The target's only cysteine lies on a strand, in a small nonpolar patch it shares with a proline, an alanine and an isoleucine, with aspartates and lysines nearby. The target was a lipoyl-binding domain-containing protein from Chloroflexota, possibly just one domain of it, and the binder was a 126-residue nanobody. All structures and binding effects described here were computed, and however plausible, they remain unmeasured predictions.

Target sequence: MIISPMPGVIMDIAVKPGDKVEVKQPICALEAMKMKNIIRSNREGVVASVEVSDGQRVPYGAVIIRFA

Starting nanobody: QVQLVESGGGLVQAGDSLRLSCAASGRTDSLKAMAWFRQAPGKEREFVAAIHLSIEATYYADSVRGRFTISKDNAKNTVNLRMNSLKSEDTAIYYCAASSRFSVSLYDKLRGYNYWGQGTQVTVSS

In silico complex, binder last:
């Protein structure tokens, strides 16, 4: 699974269930400290679920996506 | 308010590579997504590749994954499609498309895009 590395607001979700992702592929953006941070996949895989929504505030360690 | 002009099409042999470019002009700061679609003779227009312009997420049809690469050049307001290992099945008119919004459910659909280029012919002979 891919988790949030810091607290912030989820933006620009770029994957849906069924999508094939590659290493370093952008998953979403996270706004923290007035900066947009791009969250990237650390592995290849197929997205099973997206656990967050655009505009959602998340803590450190919140699950963003789960792989099949 | 956005104009798209494709270039780079031509006649090539199977196995060759080709690079298409799409130059955007006008109110390009409003664009969120750009994509390539293609239409072969006797077939419907189909999705090839798309890019989210802000975070540069890329998307590919299964038939081109691993062979084609979409990328953007911010300095030129240009999106490129590098096509490697071309096959006769890739013969089509290739259309650039753009949208002022991105939708994860519509990036591969015609209705996800509100600006279109005139198309450029790619012909792959065997």
């Amino acid at each position: 699974m891919i988790i949030s590395p810091m607290p912030g607001v989820i933006m620009d979700i770029a994957v849906k269930p069924g999508d094939k992702v590659e290493v370093k592929q952008p998953i979403c953006a996270l706004e923290a400290m007035k900066m947009k941070n791009i969250i990237r996949s650390n592995r290849e895989g197929v997205v099973a679920s997206v656990e967050v929504s655009d505009g959602q505030r998340v803590p450190y360690g919140a699950v963003i996506i789960r792989f099949a | 308010q956005v104009q798209l002009v494709e270039s780079g099409g031509g006649l090539v042999q199977a196995g060759d590579s080709l690079r298409l470019s799409c130059a955007a002009s006008g109110r390009t700061d409003s664009l969120k997504a750009m994509a390539w679609f293609r239409q072969a003779p006797g077939k419907e227009r189909e999705f090839v590749a798309a890019i989210h312009l802000s975070i540069e997420a890329t998307y590919y049809a299964d038939s081109v994954r691993g062979r084609f690469t979409i990328s953007k050049d911010n300095a030129k307001n240009t999106v490129n499609l590098r096509m490697n290992s071309l096959k006769s099945e890739d013969t089509a008119i290739y259309y650039c498309a753009a949208s002022s919004r991105f939708s994860v459910s519509l990036y591969d659909k015609l209705r996800g895009y509100n600006y279109w280029g005139q198309g450029t012919q790619v012909t792959v002979s065997s």

Numbering runs sequentially along each chain, without an antibody scheme. At the start, the binder's CDR2 loop lay against target Asp12, Ala14, Pro26 and Ile38, while CDR3 met the loop from Ala14 to Lys16 and the strand residue Asp19. Framework Asp62 formed a salt bridge with target Lys20. Each mutant was built on the baseline, the best design up to that point, and compared with it.

## Mutant 1: Tyr107Trp

Binder Tyr107, in CDR3, hydrogen-bonded to target Lys16 and Asp19. Replacing it with tryptophan improved predicted binding, and the mutant became the baseline.

The new ring only grazed Lys16. Elsewhere, binder Ser54 gained hydrogen bonds to target Asp12 and Lys36, and binder Tyr59 stopped packing against Ala14. The benefit may have come from a shift of the whole binder, since the tryptophan's own contacts did not explain it.

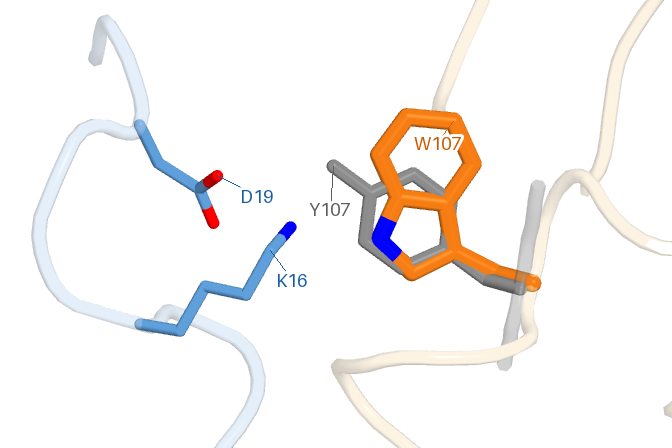
Tyr107Trp beside target Lys16 and Asp19, with the old side chain gray, the new one orange and target residues blue. In every panel, a dashed line is a polar contact in that particular model; the text follows the consensus of the predictions, so the two can differ.

## Mutant 2: Ile55Leu and Val104Arg

In CDR2, Ile55 rested on target Asp12, Pro26, Cys28 and Ile38. In CDR3, Val104 lay against target Ala14, Val15 and Lys16, and its backbone hydrogen-bonded to Lys16. The double mutant ranked far worse.

No reliable complex emerged. One substitution moved a side-chain branch and the other introduced a long, charged residue, but their effects could not be separated here.

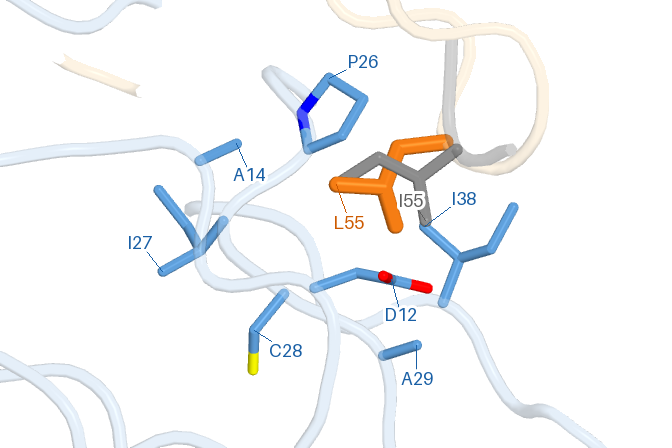
Ile55Leu with target Asp12, Pro26, Cys28 and Ile38.

## Mutant 3: Ile55Leu and Val104Tyr

Leucine again replaced the isoleucine on the target's Cys28 patch, while tyrosine replaced the valine along Ala14 to Lys16. Predicted binding was greatly reduced.

The binder's placement was uncertain. An aromatic ring may have been too bulky for the valine's spot, though the leucine could equally have been responsible.

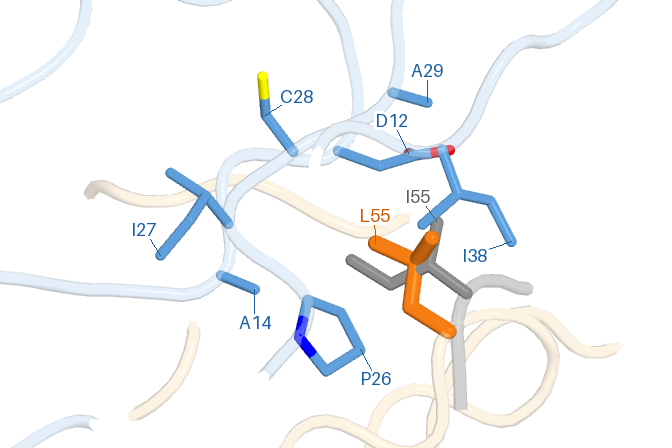
Ile55Leu among target Pro26, Cys28, Ala29 and Ile38.

## Mutant 4: Val104Arg

Arginine alone replaced the valine that lay along target Ala14, Val15 and Lys16. This mutant ranked far below the baseline.

With no dependable binding arrangement, the cause could only be guessed. In this baseline, arginine may have been unable to offset the cost of bringing a positive charge near Lys16.

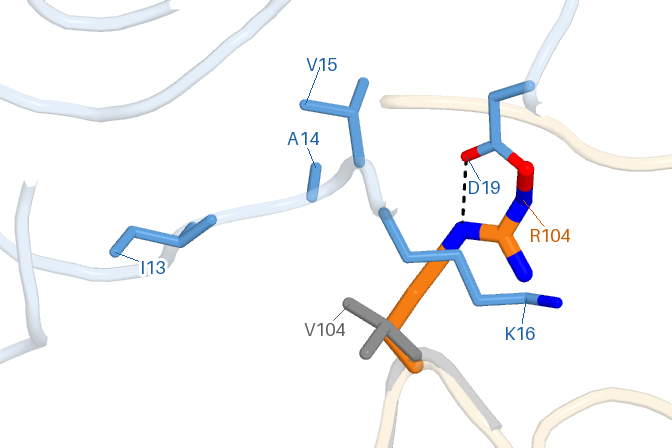
Val104Arg near target Ala14, Val15, Lys16 and Asp19.

## Mutant 5: His52Arg and Val104Thr

His52, in CDR2, packed against target Asp12, and Val104 covered Ala14 to Lys16. With both substituted, predicted binding dropped sharply.

The model did not settle on an interface. Arginine could in principle pair with Asp12 but needs more room than histidine, and threonine keeps valine's shape while making it polar. Either might have disturbed the fit.

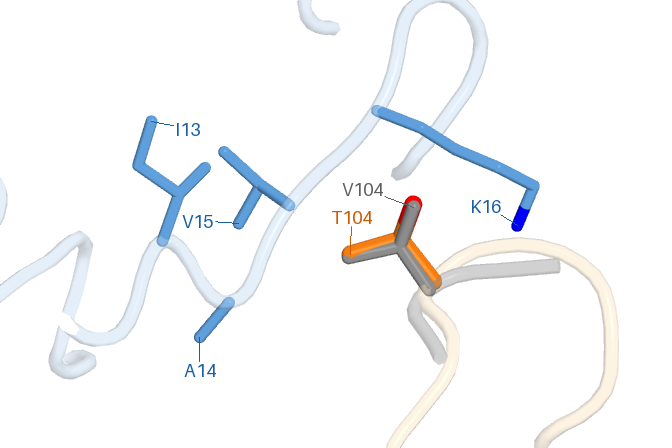
Val104Thr alongside target Ile13, Ala14, Val15 and Lys16.

## Mutant 6: Glu56Asn and Ala57Pro

These CDR2 neighbors both faced target Pro26, which Glu56 brushed and Ala57 packed against. The pair of substitutions ranked much worse.

No trustworthy contacts could be read. Proline restricts the backbone and removes an amide hydrogen, so it may have distorted the loop, but it was not tested apart from the asparagine.

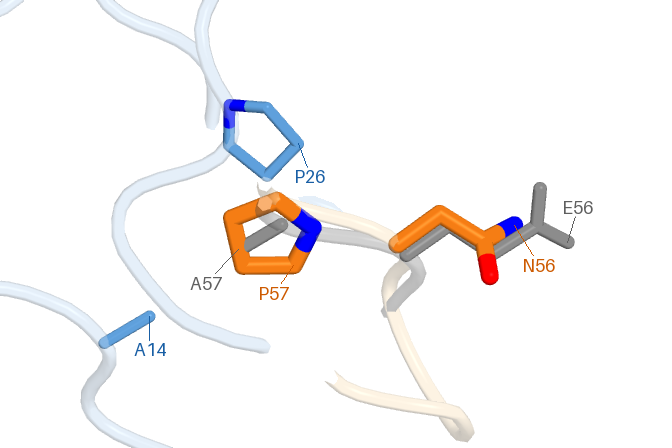
Glu56Asn and Ala57Pro near target Ala14 and Pro26.

## Mutant 7: Ile55Leu

Only Ile55 changed, at its contact with target Asp12, Pro26, Cys28 and Ile38. Predicted binding was reduced, and the baseline remained the Tyr107Trp design.

Here too the complex was poorly defined. Leucine is as large as isoleucine but branches farther from the backbone, a shape that apparently did not suit the loop as it then sat.

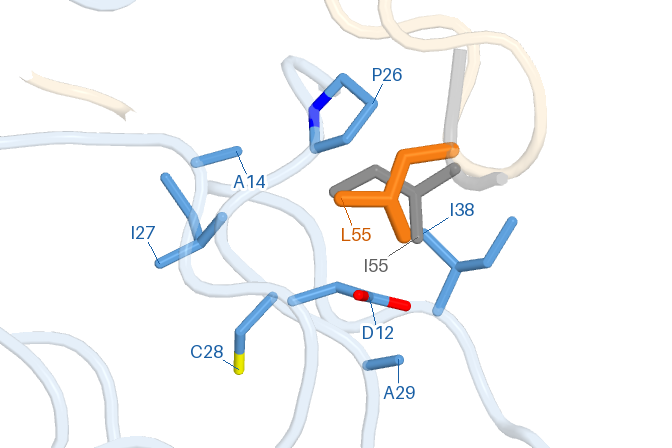
Ile55Leu facing target Asp12, Pro26, Cys28 and Ile38.

## Mutant 8: Ser54Tyr and Val104Arg

Ser54, in CDR2, hydrogen-bonded to target Asp12 and Lys36, while Val104 lay on Ala14 to Lys16. The combination ranked better, and both substitutions were carried forward.

Tyr54 packed against target Lys36 and Ile38 and hydrogen-bonded to the Lys36 backbone. Arg104 kept the valine's packing partners and formed a salt bridge with target Asp19, despite sitting close to the like-charged Lys16. Target Asp12 gained a salt bridge from binder Lys32, a hydrogen bond from His52 and packing from Phe102, but lost contact with Ile55. Binder Tyr59 lost its hydrogen bond to the Ala14 backbone.

Since Val104Arg alone had ranked far worse, the tyrosine probably supported an arrangement in which arginine could reach Asp19. Ser54Tyr was never tested by itself.

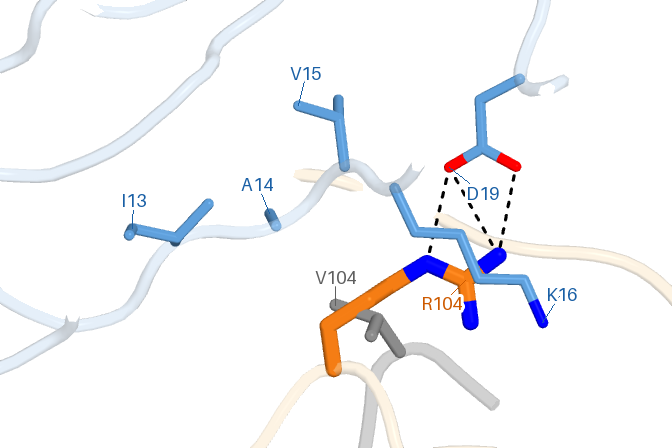
Val104Arg with target Ala14, Val15, Lys16 and Asp19.

## Mutant 9: Ile55Tyr and Arg104Lys

Ile55 now sat on target Pro26, Cys28, Ala29 and Ile38, and Arg104 ran along Ala14 to Lys16 and paired with Asp19. Substituting both greatly reduced predicted binding.

No credible docking resulted. Tyrosine may have overfilled the nonpolar patch, or the shorter lysine may have paired less well with Asp19 while still repelling Lys16.

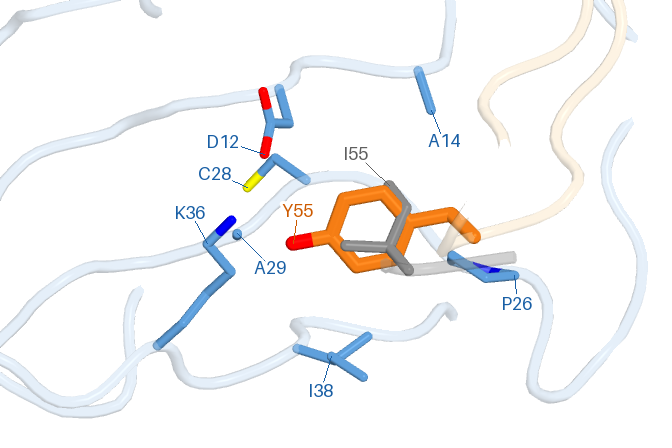
Ile55Tyr among target Pro26, Cys28, Ala29 and Ile38.

## Mutant 10: Ala57Gly

Binder Ala57 packed against target Pro26. Removing its methyl group gave a mutant that ranked far worse.

The binder no longer took up a well-defined position. Glycine probably both gave up a small nonpolar contact and loosened CDR2. Together with the earlier proline mutant, this suggested little tolerance for change here.

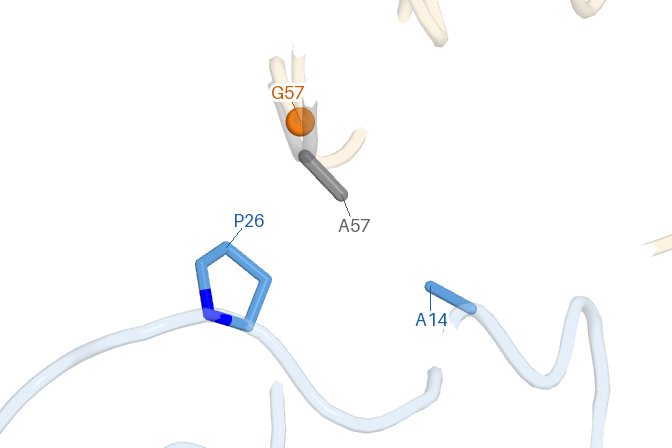
Ala57Gly beside target Ala14 and Pro26.

## Mutant 11: Phe102Tyr

Phe102, in CDR3, lay against target Asp12 and Ala14. When a hydroxyl was added to its ring, predicted binding fell steeply.

The resulting complex was too uncertain to interpret. The ring tip may have lacked either the space for a hydroxyl or a suitable hydrogen-bond partner.

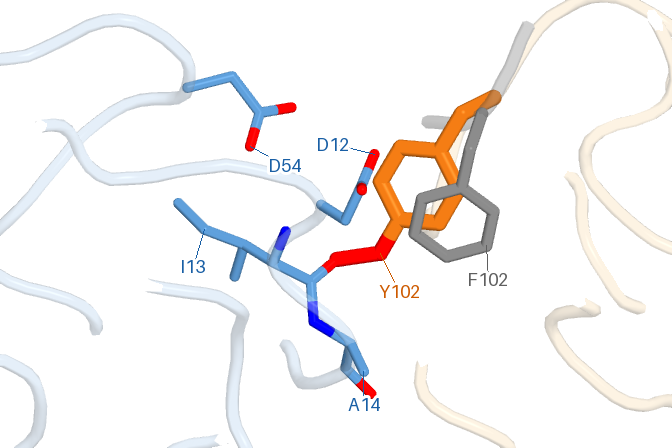
Phe102Tyr near target Asp12, Ile13, Ala14 and Asp54.

## Mutant 12: Glu56Gly and Tyr59Asn

In CDR2, Glu56 only skimmed target Pro26, and Tyr59 no longer had a lasting contact with the target. Predicted binding improved, making this double mutant the baseline.

Gly56 still only skimmed Pro26, and Asn59 made no consistent contact, so the interface offered no explanation. Glycine may have eased a turn in the loop, but neither substitution could be credited separately.

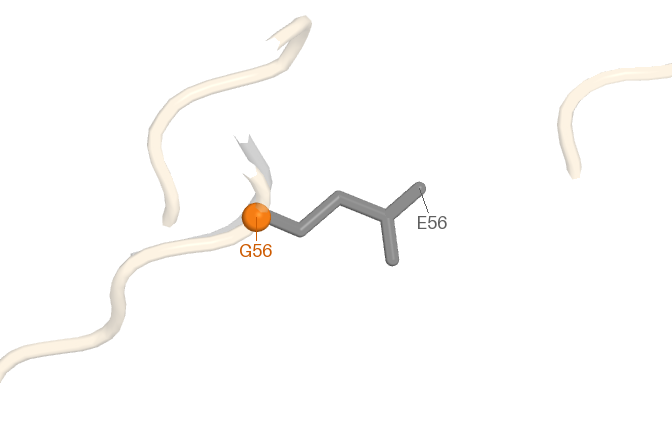
Glu56Gly, with no target residue close enough to be drawn.

## Mutant 13: Ile55Leu

Ile55, now flanked by Tyr54 and Gly56, packed against target Pro26, Cys28, Ala29 and Ile38. The leucine mutant ranked better and was kept.

Leu55 touched the same residues, and binder Tyr54 gained packing against Ala29. The same substitution had ranked worse in mutant 7, so the intervening changes had presumably repositioned the loop enough for leucine's shape to fit.

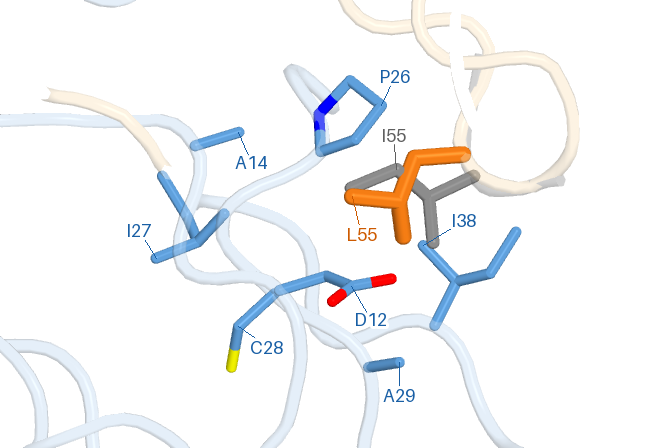
Ile55Leu against target Pro26, Cys28, Ala29 and Ile38.

## Mutant 14: Arg104Gly

Arg104 covered target Ala14, Val15 and Lys16 and formed the salt bridge with Asp19. With glycine in its place, predicted binding was much reduced.

Gly104 made only a glancing contact with target Ile13, and binder Tyr54 lost its packing against Ala29. Any relief of repulsion from Lys16 seemed to be outweighed by the lost packing and salt bridge.

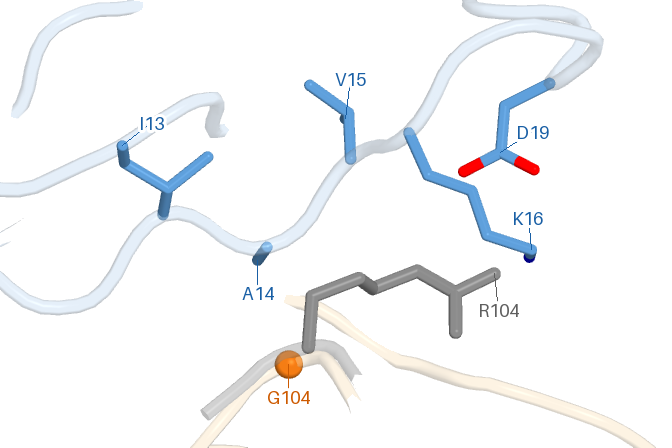
Arg104Gly near target Ile13, Ala14, Lys16 and Asp19.

## Mutant 15: Tyr54Asn and Phe102Ile

Tyr54 lay on target Ala29, Lys36 and Ile38 and hydrogen-bonded to the Lys36 backbone, while Phe102 covered Asp12 and Ala14. Exchanging both rings for smaller side chains ranked far worse.

No convincing complex was obtained. The loss of broad aromatic surfaces was a likely cause, though the share of each was unknown.

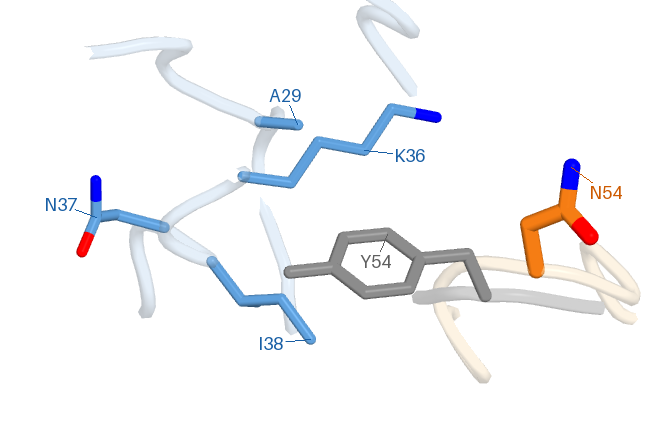
Tyr54Asn beside target Ala29, Lys36, Asn37 and Ile38.

## Mutant 16: Arg104His

Histidine replaced the arginine that stretched past target Ala14, Val15 and Lys16 to Asp19. Predicted binding was strongly reduced.

His104 kept the packing along Ala14 to Lys16 but made no salt bridge. Binder Ala57 also lost contact with Pro26, and Phe102 with Ala14. Packing alone thus appeared insufficient in this baseline, where the shorter, mostly neutral histidine could not match arginine's reach and charge.

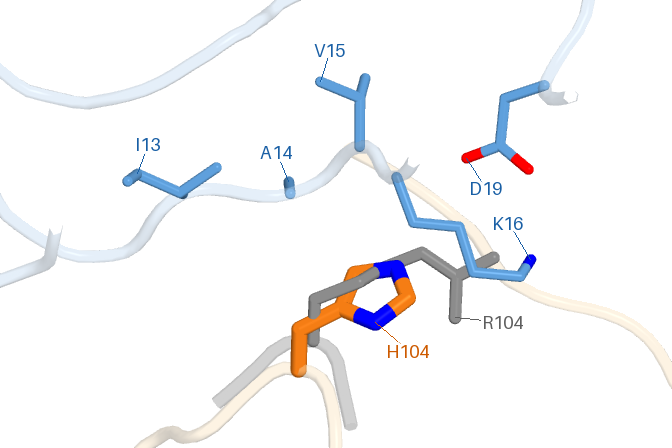
Arg104His with target Ala14, Val15, Lys16 and Asp19.

## What this target wants from a binder

The best design was mutant 13, carrying Ser54Tyr, Ile55Leu, Glu56Gly, Tyr59Asn, Val104Arg and Tyr107Trp. It ranked far better than the starting nanobody, and its interface was predicted with confidence.

Final sequence: QVQLVESGGGLVQAGDSLRLSCAASGRTDSLKAMAWFRQAPGKEREFVAAIHLYLGATNYADSVRGRFTISKDNAKNTVNLRMNSLKSEDTAIYYCAASSRFSRSLWDKLRGYNYWGQGTQVTVSS

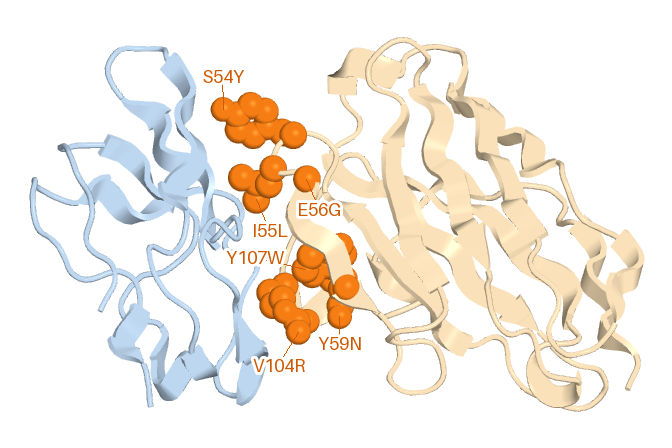
The whole final complex, with the target pale blue, the binder pale orange and side chains that differ from the start as orange spheres.

On the target's nonpolar patch of Pro26, Cys28, Ala29 and Ile38, the predictions favored an aliphatic side chain at binder position 55, with alanine at 57 against Pro26. Beside them, they favored tyrosine at 54, lying across Ala29, Lys36 and Ile38 and bonding to the Lys36 backbone. Target Asp12 was met by Lys32 from CDR1, His52 and Phe102, which supplied charge, a hydrogen bond and packing. Along Ala14 to Lys16, the preference was for arginine at 104, long enough to pair with Asp19, and tryptophan at 107, which ended up resting on Ala14.

The predictions argued against glycine at 57, a hydroxyl on the ring at 102, and glycine or histidine in place of Arg104. Arginine at 52, asparagine at 54, tyrosine at 55, proline at 57 and isoleucine at 102 appeared only in poorly ranked pairs, so the case against each was weaker. The preferences also depended on context: Arg104 was favored only alongside Tyr54, and Leu55 only after the residues around it had changed.